Mutating an antibody Fv against a peptidase family U32 C-terminal domain

The target was a peptidase family U32 C-terminal domain-containing protein from Bacillales.

Target sequence: MFGIHGKKTTFDFAGLVLHYDEKKQIVTLQQRNFFKQGDEVEFFGPEIENFTCKIETIWDEKGNELDAARHPLQIVKFKLDQKVYPSNMMRKGK

Starting Fv, numbered sequentially along each chain: VH: QVQLVQSGAEVRKPGASVKVSCKASGDGFSTNFYSWVRQAPGQGLEWMGGILPIRDDKNYAQAFQGRVTITANESTSTAYMELSSLRSEDTAIYYCARYDILTSAFAYWGAGTLVTVSS VL: DIQMTQSPSTLSASIGDRVTITCRASEGIDDYFAWYQQKPGKAPKLLIYKATSLQSGAPSRFSGSGSGTDFTLTISSLQPDDFATYYCQQLYAWPFTFGGGTKLEIK

The two are predicted to dock like this:
Amino acid sequence: MFGIHGKKTTFDFAGLVLHYDEKKQIVTLQQRNFFKQGDEVEFFGPEIENFTCKIETIWDEKGNELDAARHPLQIVKFKLDQKVYPSNMMRKGK
Amino acid sequence: QVQLVQSGAEVRKPGASVKVSCKASGDGFSTNFYSWVRQAPGQGLEWMGGILPIRDDKNYAQAFQGRVTITANESTSTAYMELSSLRSEDTAIYYCARYDILTSAFAYWGAGTLVTVSS
Amino acid sequence: DIQMTQSPSTLSASIGDRVTITCRASEGIDDYFAWYQQKPGKAPKLLIYKATSLQSGAPSRFSGSGSGTDFTLTISSLQPDDFATYYCQQLYAWPFTFGGGTKLEIK
């Protein structure tokens, strides 16, 4: 929940970070709720300061491009230029 | 090595509630998805719901919405399923299962807990 | 909810036979699909994942095929140890529904 300071009052827990490839700057994420190309999301959790970014191209684990992460627990990858760690989390406003 | 150890058999009367536990061994309890699946005598498997403990993030099958409560205790690495307003047709074996990221399927299962509902 | 329809519900076959069990999803589920084997008194055991991949430790006589809506489990040469009930499951969308099961009886 953003609380009284933001426009959005609730969040979807959208993904769980599984891995981050520092050289390629690609995060591997397990989907927990729907998100799509263009969504604004926030990463949070241990060892990072919260930050927001916009989702660009999403790939499945076979390298196919996806317009959205639709399927429960689906493993997806996308470019992320800030380092995250396994067990970090991603959320988005409803 | 993942092991899921379930609580023992339960007997209940109609209208009561039952709570079954599933203790997971090893690391990673909070970041793995645990489901509950039941099987009435001589019948098939029925997915009831599941939980990702790290955010208490739950999903329930519509048939059980309002009667099932799935919870987790991260400090004891234990998932729970509570079924209320029991009926005789709730007599079943209740399994816990853990989703496996590598196979994208439920690769780890508890031995099951028999719940008997009789008048 | 996505319905998973298995057939046949019961199948009798002889040792050495090639056995085919089918499962149909009520809508396209790509390869978000698994087969489980369950022996009497035991928990289900993952047999095939992602529709076609054999689980570690499962005998090579088992194979899975299909994608989309129609899925098949094949046992190339039936063995006595294959007496069990087989379940399909979709993992495409909540709730993760199972098929009704196929009980395989050995003659």

All structures and binding outcomes described here were computed rather than measured.

The first variant combined VH I54M in CDR-H2 with VH I101E in CDR-H3, and ranked far lower than the starting design, which remained the baseline. VH I54 had rested against target F13 and M89, whereas methionine reached only M89. VH I101 had contacted target L18, Q30 and I75, and glutamate kept only I75. The hydrogen bond from VH N59 to target R32 also disappeared. A carboxylate is plausibly costly beside leucine and isoleucine, although the pair alone could not assign blame.

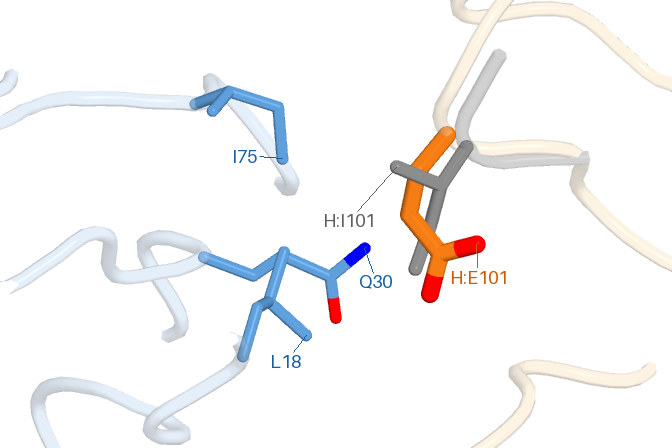
VH I101E beside target L18, Q30 and I75, with the old side chain gray, the new one orange and target residues blue. The close-ups each come from a single predicted structure, whose polar contacts are dashed; the text follows the consensus of the predictions, so the two can differ.

With VH N32H and F33D, both in CDR-H1, the modelled interface improved. Neither residue at VH 32 contacted the target steadily. VH D33 kept the phenylalanine's contact with target L73 and added a salt bridge to target R32. That charge pair may have outweighed the loss of the VH T31 contact with target L16 and of hydrogen bonds from VH N59 and the VL Y92 backbone. Both mutations entered the baseline.

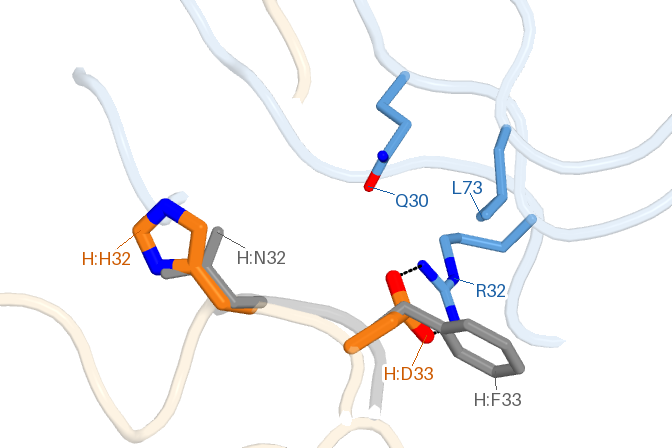
VH F33D and N32H, with target Q30, R32 and L73.

Pairing the reversion VH D33F with VL Y32F in CDR-L1 left the ranking about level, and the baseline stood. The salt bridge from VH 33 vanished, while the interactions lost in the previous variant returned. VL F32 lay against target H71 and Q74 as tyrosine had, suggesting that the hydroxyl was dispensable there.

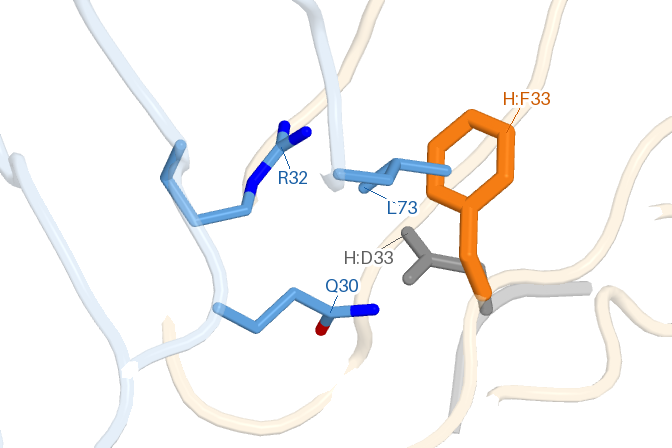
VH D33F near target Q30, R32 and L73.

A variant carrying VH L52F in CDR-H2 and VL Y32K ranked lower. Phenylalanine retained the leucine's contacts with target F13 and R32 and added L16, but nearby VH D57 lost both its contact with F13 and its salt bridge to R32. The larger ring may have crowded it. Meanwhile VL K32 only grazed target Q74, giving up the tyrosine's contact with H71. Either change could have been responsible.

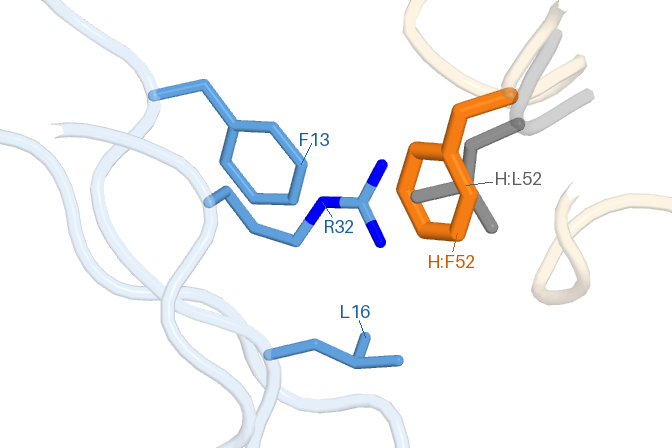
VH L52F among target F13, L16 and R32.

When VH D33F was tested alone, the modelled interface deteriorated. Contact with target L73 persisted at this position, but the salt bridge to R32 was gone, and VL W94 also lost touch with L73. Recovering the VH T31 contact and the VL Y92 backbone hydrogen bond did not compensate. This variant isolated the benefit of aspartate, and hinted that VL Y32F had offset its removal earlier.

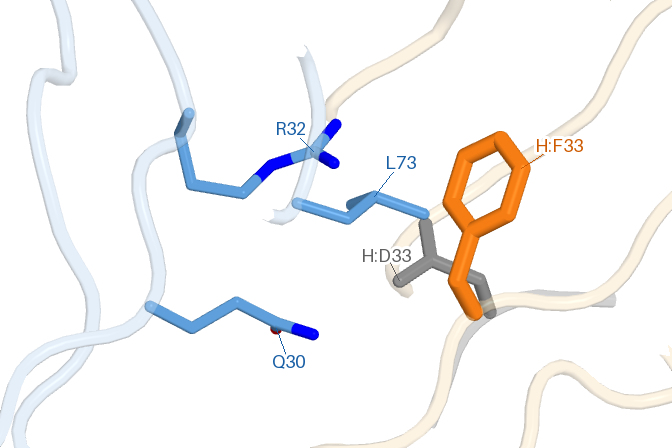
VH D33F with target Q30, R32 and L73.

VH D33E together with VH L52H ranked far lower. The complex could not be modelled reliably, so no new contacts could be read. Both original residues had engaged target R32. Lengthening the acid or replacing leucine with a polar ring might have disturbed that arrangement, but their effects could not be separated.

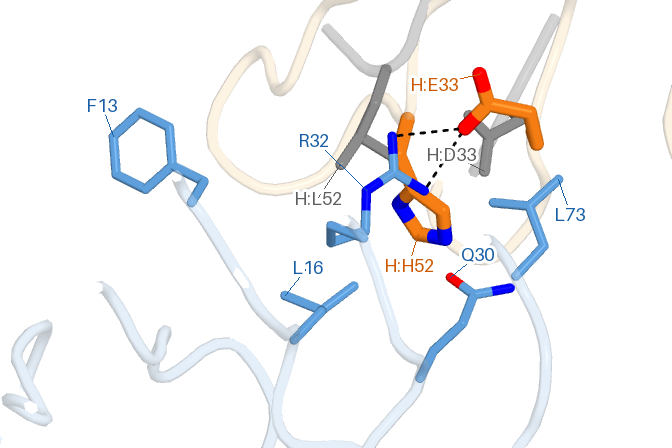
VH L52H and D33E, with target F13, L16, Q30, R32 and L73.

The combination of VH L52V and VL Y92R in CDR-L3 also ranked far lower, again leaving the antibody's placement uncertain. Valine has less reach than the leucine that had met target F13 and R32, and arginine put a flexible, charged chain where an aromatic ring had met target H71. These were possible causes only.

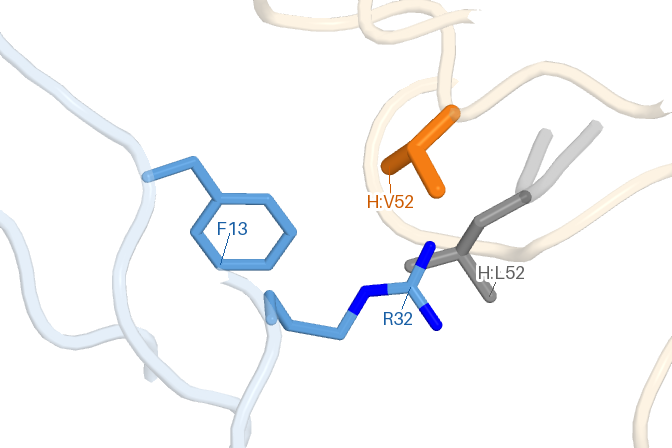
VH L52V beside target F13 and R32.

With VL Y92T alone, the modelled interface deteriorated sharply. Threonine formed a hydrogen bond to target H71 but lost the tyrosine's packing against it, and VL F96 lost contact with target P72. A small polar group apparently could not replace the broad face of the ring.

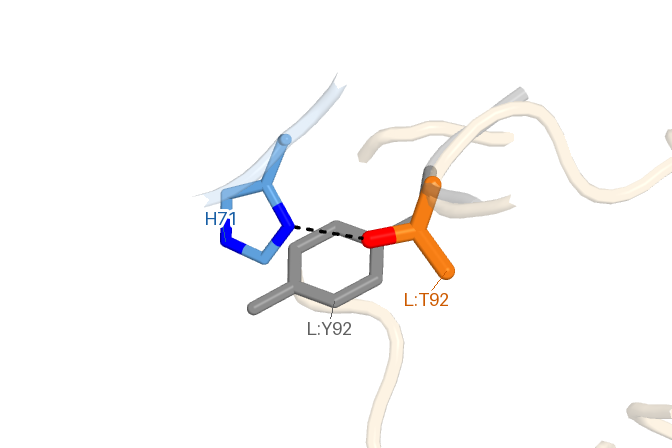
VL Y92T next to target H71.

Introducing VH D57F in CDR-H2 with VL Y32W produced a variant that ranked far lower. VH F57 still touched target F13 but could not form the salt bridge to R32. VL W32 kept Q74 and lost H71, and the salt bridge between VL K50 and target E61 broke as well. Added aromatic bulk seemed a poor exchange for these charge pairs, though neither mutation was tested alone.

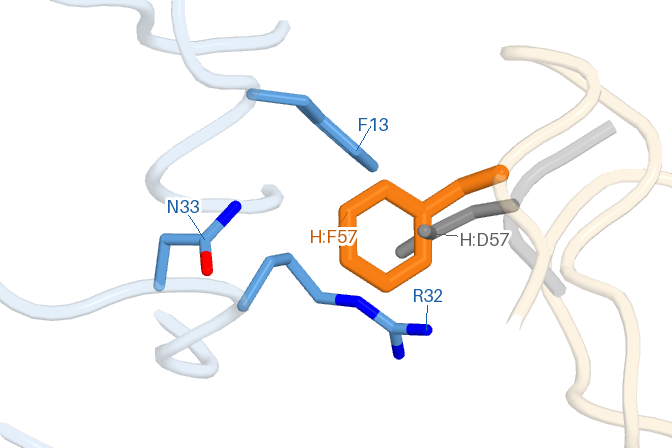
VH D57F near target F13, R32 and N33.

The single mutation VH I101H ranked higher and was carried forward. Where isoleucine had contacted target L18, Q30 and I75, histidine touched only L18, while VH T31 gained contacts with target L16 and S87. The local contacts did not explain the gain, which may have come from a shift in how the Fv sat. Unlike the glutamate tried earlier, histidine can remain uncharged beside a hydrophobic surface.

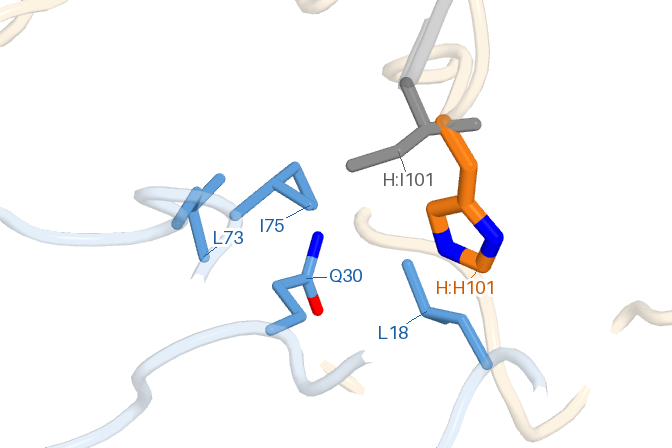
VH I101H with target L18, Q30, L73 and I75.

VH L52S and R55D, both in CDR-H2, made the modelled interface deteriorate greatly. Serine traded the leucine's packing against target F13 and R32 for a hydrogen bond to R32. VH R55 had stretched across target F13, F44 and M89, whereas the short aspartate reached only F13. VH D57 again lost its contact with F13 and its salt bridge, although the VL Y92 backbone hydrogen bond returned. Together, the smaller residues probably left this hydrophobic patch poorly covered.

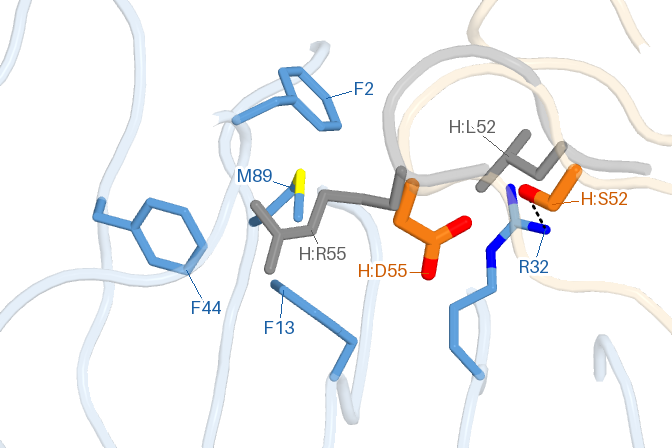
VH R55D and L52S, with target F2, F13, R32, F44 and M89.

For VL Y32H combined with VL L91R in CDR-L3, the modelled interface improved, and the pair joined the baseline. VL H32 lay against target H71 and Q74, without the hydrogen bond to Q74 that tyrosine had made in the preceding baseline. VL R91, like the leucine before it, only brushed target P72. The VL Y92 backbone regained its hydrogen bond to H71, while VH T31 lost target L16 and VH D33 lost target L73. A better fit around H71 was conceivable, but neither mutation could be credited individually.

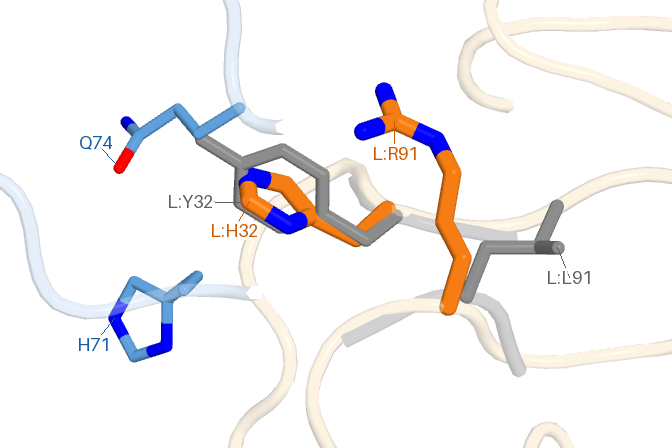
VL Y32H and L91R, with target H71 and Q74.

The variant with VH T31S in CDR-H1 and VL Y92M ranked lower. Threonine had rested on target S87, whereas serine made only marginal contact with S87 and L16. Methionine still touched target H71 but lacked the tyrosine's backbone and side-chain hydrogen bonds to it, and VL H32 lost its contacts with H71 and Q74. This fitted a preference for tyrosine at VL 92, although the serine may have contributed.

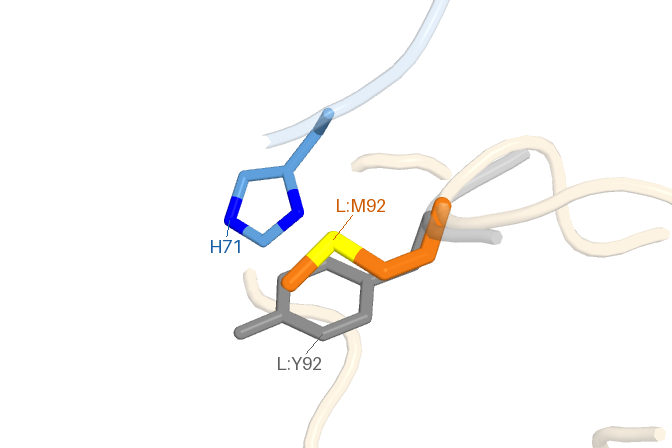
VL Y92M beside target H71.

VH I54M on its own left the ranking essentially unchanged and was not kept. Methionine preserved the isoleucine's contact with target M89 and added L16, to no evident benefit. This pointed toward VH I101E as the main liability in the first variant, though only tentatively, because the baseline had since changed.

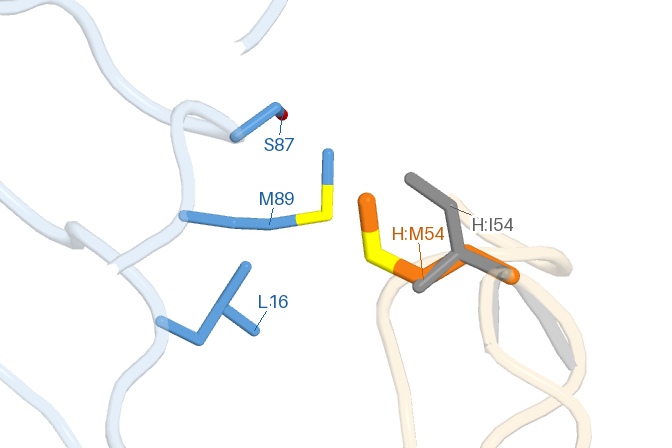
VH I54M among target L16, S87 and M89.

With VH T31K, the variant ranked far lower. Lysine only skimmed target L16 and S87, losing the threonine's firmer contact with S87, while VH D33 regained target L73. Such modest changes did not account for so large a drop, but a long, charged side chain may have been hard to accommodate there.

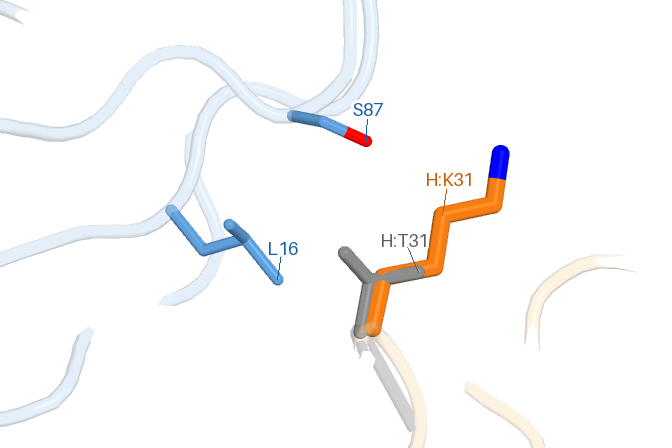
VH T31K near target L16 and S87.

The best design carried VH N32H, F33D and I101H with VL Y32H and L91R. It ranked far higher than the starting design, and its interface was predicted with confidence.

Final Fv: VH: QVQLVQSGAEVRKPGASVKVSCKASGDGFSTHDYSWVRQAPGQGLEWMGGILPIRDDKNYAQAFQGRVTITANESTSTAYMELSSLRSEDTAIYYCARYDHLTSAFAYWGAGTLVTVSS VL: DIQMTQSPSTLSASIGDRVTITCRASEGIDDHFAWYQQKPGKAPKLLIYKATSLQSGAPSRFSGSGSGTDFTLTISSLQPDDFATYYCQQRYAWPFTFGGGTKLEIK

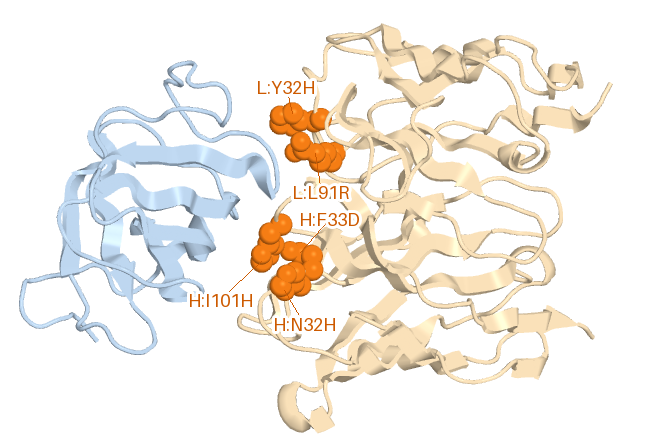
The whole final complex, with the target pale blue, the Fv pale orange and the side chains that differ from the start as orange spheres.

Overall, the predictions favored aspartates at VH 33 and 57 to pair with target R32, with the clearest evidence at VH 33. For the patch formed by target F13, F44 and M89, they favored leucine at VH 52, isoleucine or methionine at VH 54, and the long arginine at VH 55. Histidine suited VH 101 beside target L18, and threonine suited VH 31 beside target S87.

Around target H71 and Q74, the predictions favored tyrosine at VL 92 and a modest ring at VL 32, where histidine was retained together with VL R91. VH Y99, VL W94 and VL F96 supplied aromatic cover for target P72 and L73, while VL D31 and K50 paired with target K62 and E61, respectively, although none of these binder residues was varied. The clearest changes to avoid were lysine at VH 31, threonine at VL 92 and phenylalanine in place of VH D33. Paired mutations also argued, less directly, against glutamate at VH 101, replacing VH L52, R55 or D57, and lysine or tryptophan at VL 32.